# A minibinder against a pectinesterase inhibitor domain

A phenylalanine projects from a helix near the start of the target, a pectinesterase inhibitor domain-containing protein from the IRL clade. Around its ring lies a site formed mainly by two helices, with aliphatic side chains interspersed among polar and charged ones.

Target sequence: MAASTYLSLSFVKMVAIEKTTKAQEYVKQMMNQYPSSQPIKLCATEKYDTLINQLKGVLIEDPDIIDMKAKYAADALDECETALAGEKIVNVSSIYTLNNNMMLLADIVRITASNI

Starting minibinder, 94 residues: MSYRELLIEALKKAGVSEEIVEEVDRELRKGFNEARLILLIAVVLSALFGDDDVDFEDEDDPFEEVAKKLVEEAKSNPELKKVFEEFFEEIKKQ

A model of the two together, with the target as the first chain:
């Protein structure tokens, strides 16, 4: 894989981590604006921390372990969205959009790691 | 029909030039399974998410050159971007 090594897992991880970190910054800005919203706080801190940590941890390794890390990332996003469903006052549609984008990036990382 | 043949046909239908299509086909034929196609799709989609900061460092690598050409085309060709998104969804089912 010499020709594609640089275009491989490290490249797609770098993009996913950078975009997810910036998405977390956005959700933290919303948390600061709406400090009484526990759903936004949960997403901005615990769930996006988990998502970023799982992305950083994806390696070329046993496919079952790669799938497990992807599952943990997906669970974090699902738990964030489950919490957001209880938010009745703040418009959180932008967080749903960011979550969909982050799930796609996580899928790209998983597929790349599984096919190298 | 193989995924390579399906992708080549989809590129043609999206209006990608014959020169680029032939370069893609040539690079995909260097692999003997779907791994090279999967990498191409993953790199192109990832680069499109990366916006203006994606840097293909090895300009002498034909694979990187083809990926770069597809990324630049997809920025102004929504049908091409859709082709990559649809193929990625199909790959995820594997």
């Amino acid at each position: 894989m010499a020709a594609s090594t640089y275009l491989s897992l490290s490249f797609v991880k770098m993009v996913a981590i950078e975009k997810t970190t910036k998405a977390q910054e956005y959700v933290k800005q919303m948390m600061n604006q709406y400090p009484s919203s526990q759903p936004i706080k949960l997403c901005a801190t615990e769930k996006y921390d988990t998502l970023i940590n799982q992305l950083k941890g994806v390696l070329i390794e046993d496919p079952d372990i790669i799938d497990m890390k992807a599952k943990y990332a997906a669970d974090a996003l699902d738990e964030c969205e489950t919490a957001l469903a209880g938010e009745k006052i703040v418009n959180v549609s932008s967080i749903y959009t960011l979550n969909n984008n982050m799930m796609l990036l996580a899928d790209i990382v998983r597929i790349t790691a599984s096919n190298i | 029909m193989s995924y390579r043949e399906l992708l080549i046909e989809a590129l043609k239908k999206a209006g990608v030039s014959e020169e680029i299509v032939e370069e893609v086909d040539r690079e995909l034929r260097k692999g003997f399974n779907e791994a090279r196609l999967i990498l191409l799709i993953a790199v192109v989609l990832s680069a499109l998410f990366g916006d203006d900061d994606v840097d293909f460092e090895d300009e002498d690598d034909p694979f990187e050159e083809v990926a770069k050409k597809l990324v630049e085309e997809a920025k102004s060709n929504p049908e091409l971007k859709k082709v990559f998104e649809e193929f990625f969804e199909e790959i995820k089912k594997q």

The structures and effects on binding described here are computed predictions, presumably reasonable guesses, and none has been measured.

At the start, binder Val43, Ser46, Ala47 and Val54 surround that ring, target Phe11. The binder's third helix supplies most of the interface, while its fifth lies against the target from Leu104 to Ile111. Each design makes one or more replacements in the parent, meaning the best binder so far.

## The third helix and its neighbours

The first design combines I38V, A47L and I91Y. In the parent, Ile38 rests on target Asn115, Ala47 meets target Phe11, and Ile91 grazes target Ile111. Introducing the three is predicted to lower binding sharply. No reliable bound arrangement emerges, and the loss cannot be assigned to any one replacement.

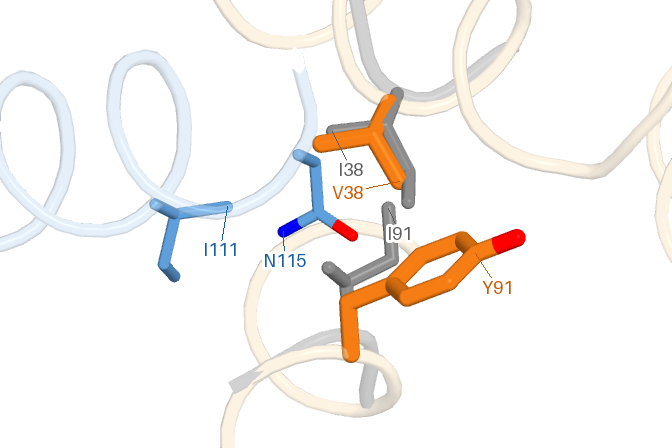
I38V and I91Y beside target Ile111 and Asn115, with old side chains in gray, new ones in orange and target residues in blue. Here and below, any dashes link polar atoms that lie close in one sampled model; the description keeps to bonds found in a majority of the models.

V43L lengthens a binder side chain that lies against target Phe11. In its presence, modelled binding appears unaffected, and the parent is kept. The leucine retains Phe11 and also reaches target Ser8, which suggests room for an extra carbon but little reward for it.

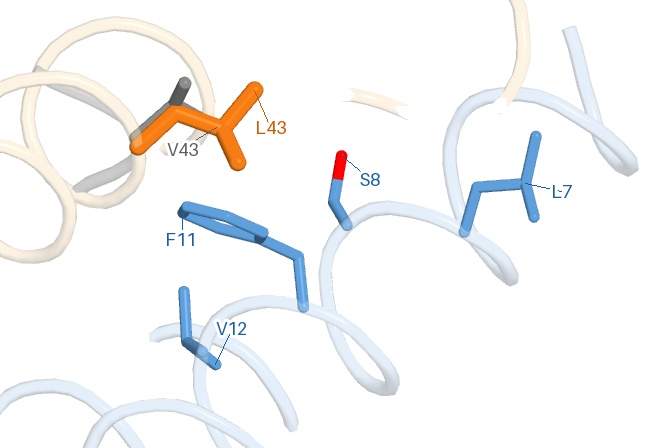
V43L with target Leu7, Ser8, Phe11 and Val12.

F63Y adds a hydroxyl to a ring in the binder's fourth helix that has no lasting contact with the target. With it, the design is predicted to rank below the parent, and its placement becomes uncertain. The contacts do not explain this loss.

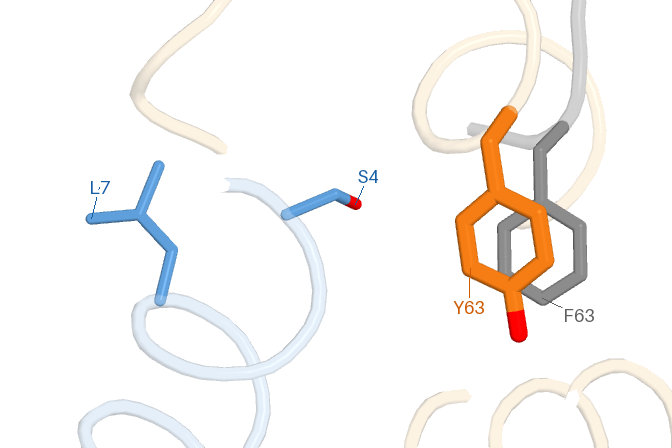
F63Y near target Ser4 and Leu7.

F49M, E57D and D61A come together. Binder Phe49 lies against target Asn101, Leu104 and Leu105, and its backbone hydrogen-bonds to target Lys19. In the binder's loop, Glu57 makes no steady contact and Asp61 only brushes target Ser4. The prediction: a far worse binder, with no dependable docking. A flexible methionine may fill the leucine patch less well than a flat ring, though the loop replacements could also contribute.

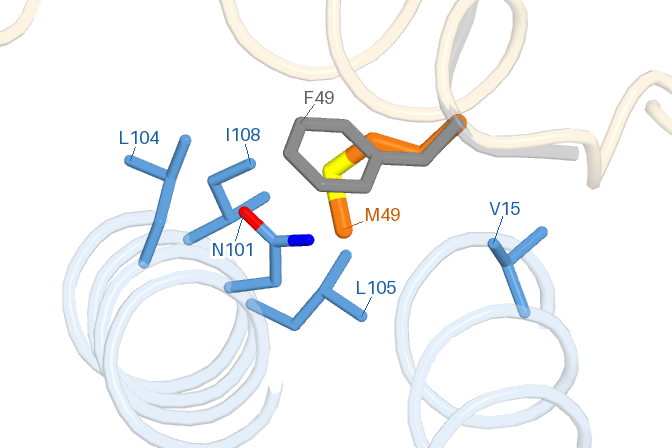
F49M laid onto the parent's pose, with target Asn101, Leu104 and Leu105.

## Around the target's first helical turns

E64F puts an aromatic ring in the fourth helix, where binder Glu64 just reaches target Leu7. Introducing it is expected to raise binding greatly, and this design becomes the parent. Phe64 settles against target Ser4, Leu7 and Ser8, and binder Glu57 now meets Leu7 too. The ring probably covers nonpolar surface that a carboxylate, which is costly to strip of water, cannot.

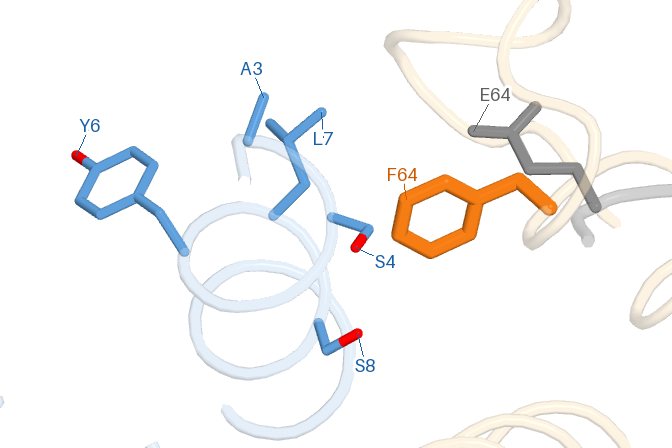
E64F with target Ser4, Leu7 and Ser8.

L39H replaces a leucine that, in this parent, touches target Thr5 and Thr112. In its presence, predicted binding appears enhanced, and the histidine is carried forward. It keeps both threonine contacts, adds target Ser8 and hydrogen-bonds to the target backbone at Thr112 and Asn115. Other contacts shift: binder Ala35 gains target Ile116, for example, while binder Ile91 leaves target Ile111. The likely advantage is that histidine fills the space while satisfying polar groups that leucine cannot.

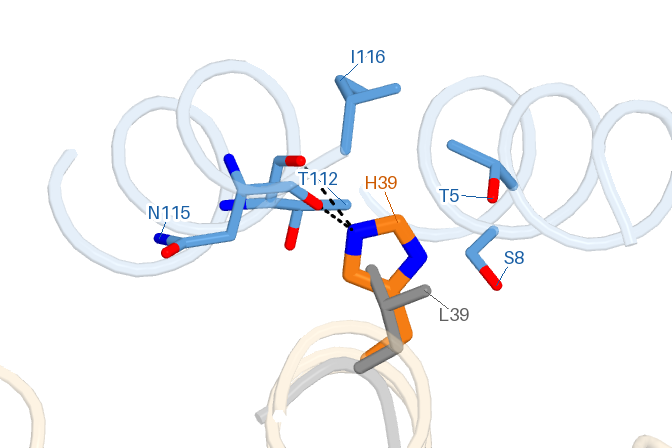
L39H with target Thr5, Ser8, Thr112 and Asn115.

The next design carries H39L, A42L and F64L. Binder His39 makes the bonds just described, Ala42 skims target Val12, Ile108 and Thr112, and Phe64 here lies on target Leu7 and Phe11. With these replacements, the design is predicted to rank far below the parent and has no settled position. Losing the histidine's bonds and the ring at 64 is a plausible cause, but the three effects cannot be separated.

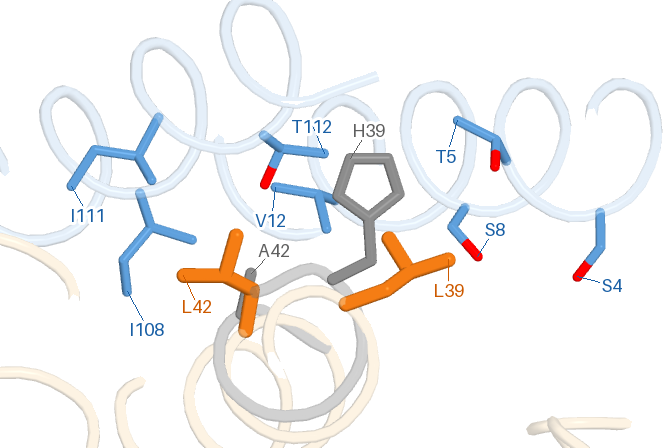
H39L and A42L with target Thr5, Ser8, Val12, Ile108 and Thr112.

## The periphery and the target's far end

E18D shortens an acidic side chain in the binder's second helix that has no regular partner on the target. The computed result: essentially no change in binding, so the parent stays. Aspartate keeps the charge and likewise remains clear of the interface.

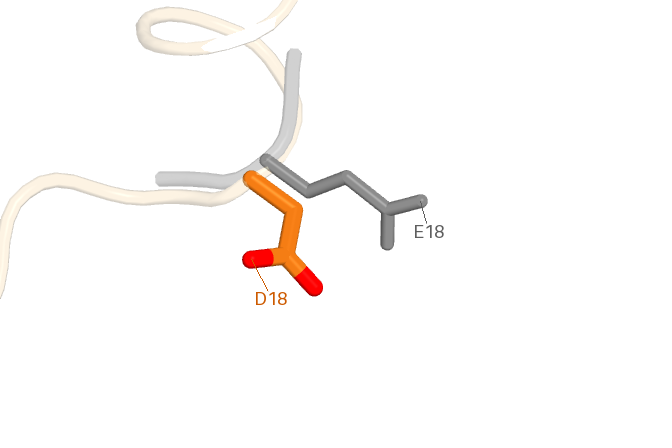
E18D, with no target residue close enough to be drawn.

K92M removes the charge from binder Lys92, which lies along target Asp107 and Ile111 and forms a salt bridge with the aspartate. Introducing it is predicted to lower binding steeply, leaving no trustworthy complex. Methionine can mimic lysine's hydrocarbon stem but not its ammonium tip, so the charge probably matters in this parent.

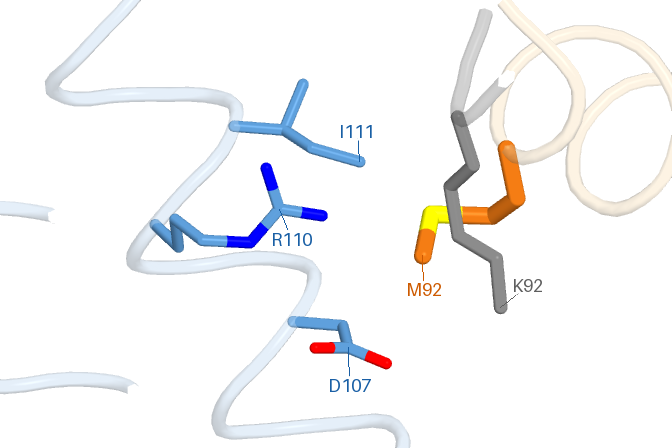
K92M with target Asp107, Arg110 and Ile111.

I38E places an acid where binder Ile38 leans on target Asn115. In its presence, modelled binding appears diminished. The glutamate still touches Asn115 and even hydrogen-bonds to it, while binder Ala35 loses target Ile116 and binder Ser46 and Phe64 gain contacts. A hydrogen bond at the rim competes with water and may not repay the loss of a nonpolar side chain.

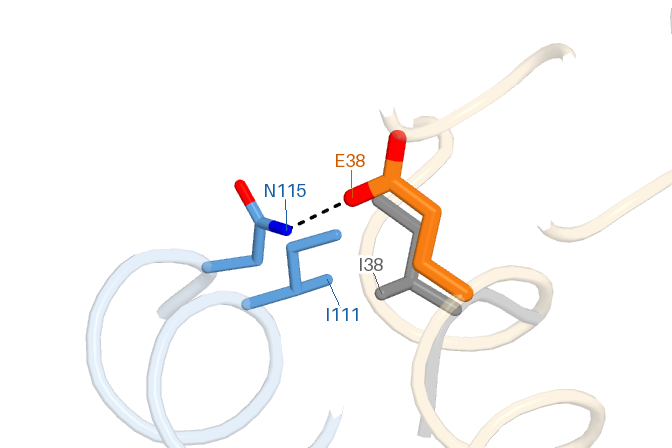
I38E with target Ile111 and Asn115.

H39G removes the binder side chain that spans target Thr5, Ser8, Thr112 and Asn115. With glycine, the design is expected to rank far below the parent, and it cannot be placed reliably. Glycine gives up both packing and side-chain hydrogen bonds, and may also loosen the third helix.

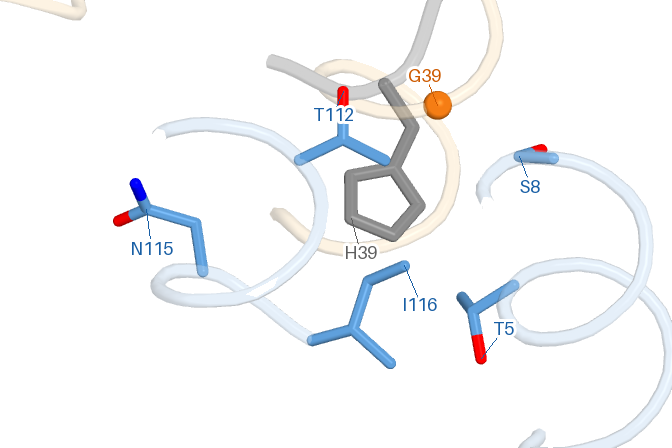
H39G with target Thr5, Ser8, Thr112 and Asn115.

## The nonpolar centre and its flanks

A42L, S46A and G50V alter three small binder residues. Ala42 is in glancing contact with target Val12, Ile108 and Thr112, Ser46 sits on Val12, and Gly50 scarcely reaches target Val15 and Lys19. The prediction: a better binder, and all three pass into the new parent.

Leu42 now fits against target Ile108, Ile111 and Thr112, Ala46 keeps Val12, and Val50 covers Val15. In the binder's fifth helix, Ile91 regains target Ile111 as Phe88 leaves it, and both Phe88 and Lys92 lose their packing against target Asp107. Fuller burial of nonpolar surface probably explains the gain, though the credit belongs to the set. Its success also shows that A42L, seen earlier in a losing combination, can be accommodated.

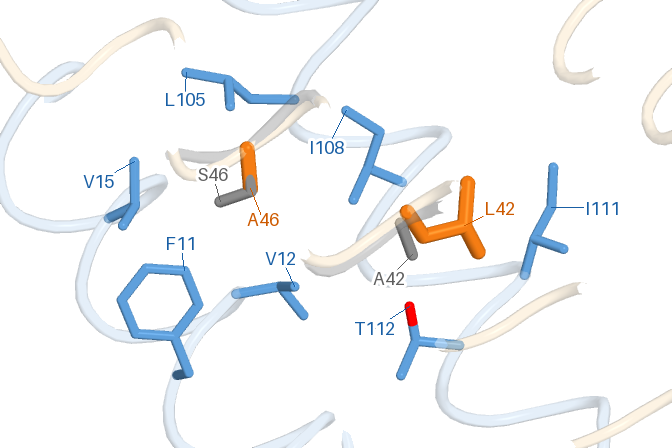
S46A and A42L with target Val12, Ile108, Ile111 and Thr112.

A47V enlarges the binder alanine that abuts target Phe11. Introducing it is expected to lower binding. Valine still meets the ring, but binder Ala46 moves from target Val12 to Ile108, and binder Phe49 loses its backbone bond to target Lys19. The branched side chain seems to nudge the helix out of its seat, a cost that the new contacts do not offset.

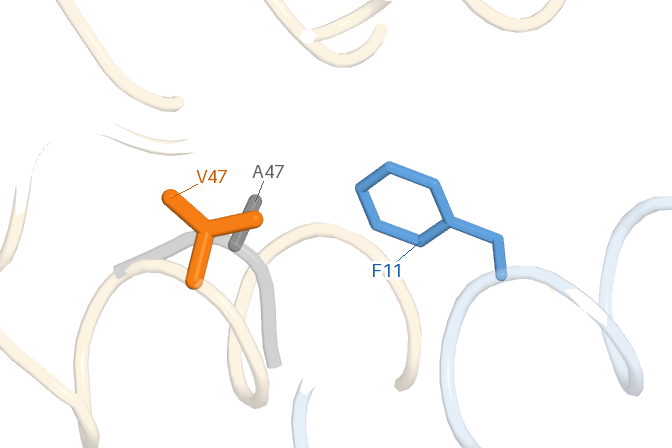
A47V beside target Phe11.

I38L, V54L and F64Y are all chemically modest. In the parent, Ile38 touches target Asn115, Val54 target Phe11, and Phe64 target Ser4 and Leu7. In the presence of all three, predicted binding appears greatly diminished. No credible complex forms, so there are no contacts to show which replacement is responsible.

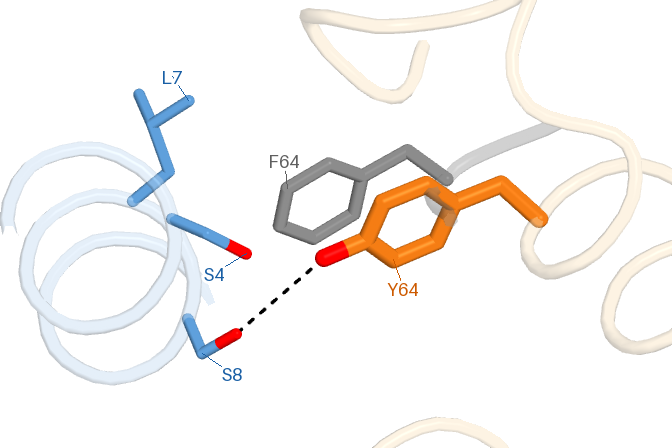
F64Y with target Ser4, Leu7 and Ser8.

F56H, F63L and F88R replace three binder phenylalanines. Phe56 adjoins target Phe11, Phe63 brushes target Ser4 and Ser8, and Phe88 rests on target Ile108. With these, the design is computed to rank far below the parent, without a clear binding mode. More polar side chains probably suit Phe11 and Ile108 poorly, and the binder's own packing may suffer too.

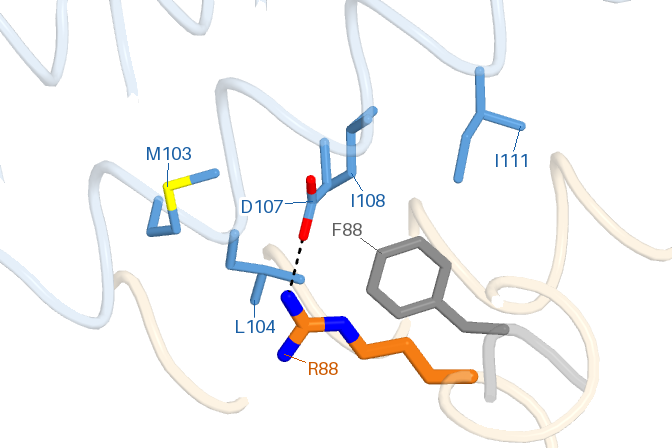
F88R with target Leu104, Asp107, Ile108 and Ile111.

## Along the seam between the target helices

A35P, H39I and F64W are made together. Binder Ala35 touches target Asn115 and Ile116, His39 bonds to the target backbone at Thr112 and Asn115, and Phe64 covers target Ser4 and Leu7. The modelled outcome: a worse binder. Pro35 hardly reaches Asn115, Ile39 meets target Thr5 and Asn115 without hydrogen bonds, and Trp64 spreads over target Leu7, Ser8 and Phe11. Lost bonds at position 39 would fit the earlier designs, although neither proline nor tryptophan is tested alone.

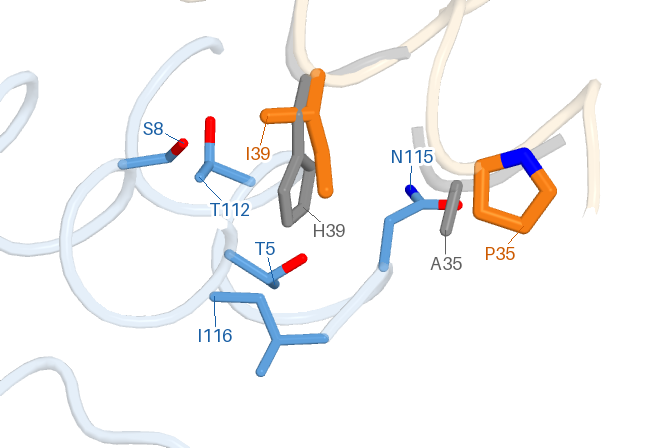
H39I and A35P with target Thr5, Thr112, Asn115 and Ile116.

H39N substitutes an amide for the binder's imidazole ring, which sits among target Thr5, Ser8, Thr112 and Asn115. Introducing it is predicted to leave binding about intact, and the parent is retained. Asparagine hydrogen-bonds to Thr5 and Asn115 and touches Ser8, while the backbone of binder Ala35 also bonds to Asn115. This suggests that a polar link across the site matters more than the ring itself.

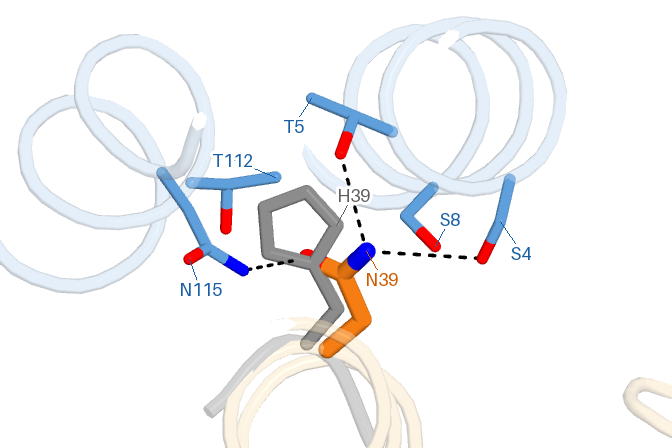
H39N with target Thr5, Ser8, Thr112 and Asn115.

A46P changes the third-helix alanine that faces target Val12. In its presence, computed binding appears severely diminished, and no convincing bound structure remains. Proline lacks the backbone amide hydrogen that a helix uses, so it probably distorts the binder's main contact helix.

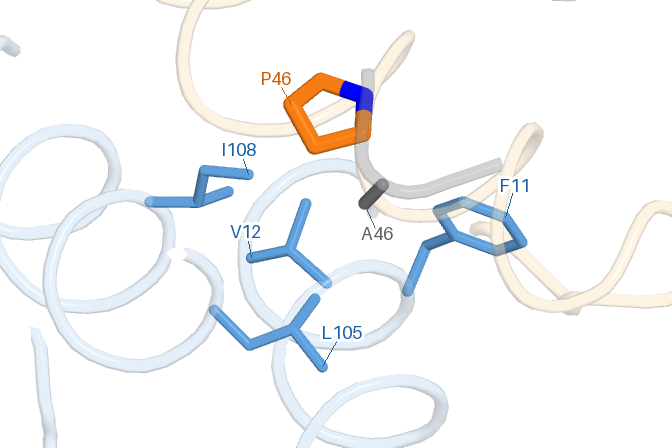
A46P laid onto the parent's pose, with target Phe11, Val12, Leu105 and Ile108.

## The whole interface

The best design carries L39H, A42L, S46A, G50V and E64F. It is predicted to bind far better than the starting minibinder, and its interface is modelled with confidence.

Final sequence: MSYRELLIEALKKAGVSEEIVEEVDRELRKGFNEARLIHLILVVLAALFVDDDVDFEDEDDPFFEVAKKLVEEAKSNPELKKVFEEFFEEIKKQ

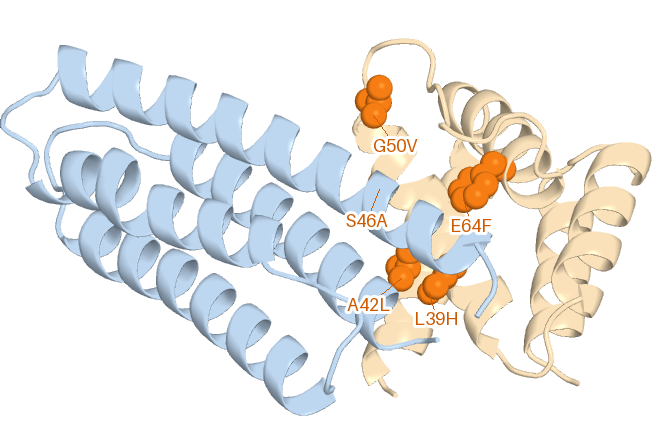
The final complex, with the target in pale blue, the binder in pale orange and side chains that differ from the start as orange spheres.

The predictions favor an unbroken third helix that presents a nonpolar face to the target. Binder Val43, Ala47, Val54 and Phe56 enclose target Phe11; position 43 also accepts leucine, whereas 47 does better with alanine than valine. Binder Leu42, Ala46 and Val50, supported as a group, cover the target around Ile108, Val12 and Val15. Binder Phe49 lies on target Leu104 and Leu105, while Phe88 and Ile91 meet target Ile108 and Ile111.

The clearest individual preferences are for phenylalanine at binder position 64, against target Leu7, and for histidine or asparagine at 39, hydrogen-bonding in the polar gap between target Thr5 and Asn115. The predictions disfavor glycine at 39, proline at 46, glutamate at 38 and tyrosine at 63. They also caution against replacing several interface phenylalanines at once, and against removing the charge of binder Lys92, at least while it pairs with target Asp107.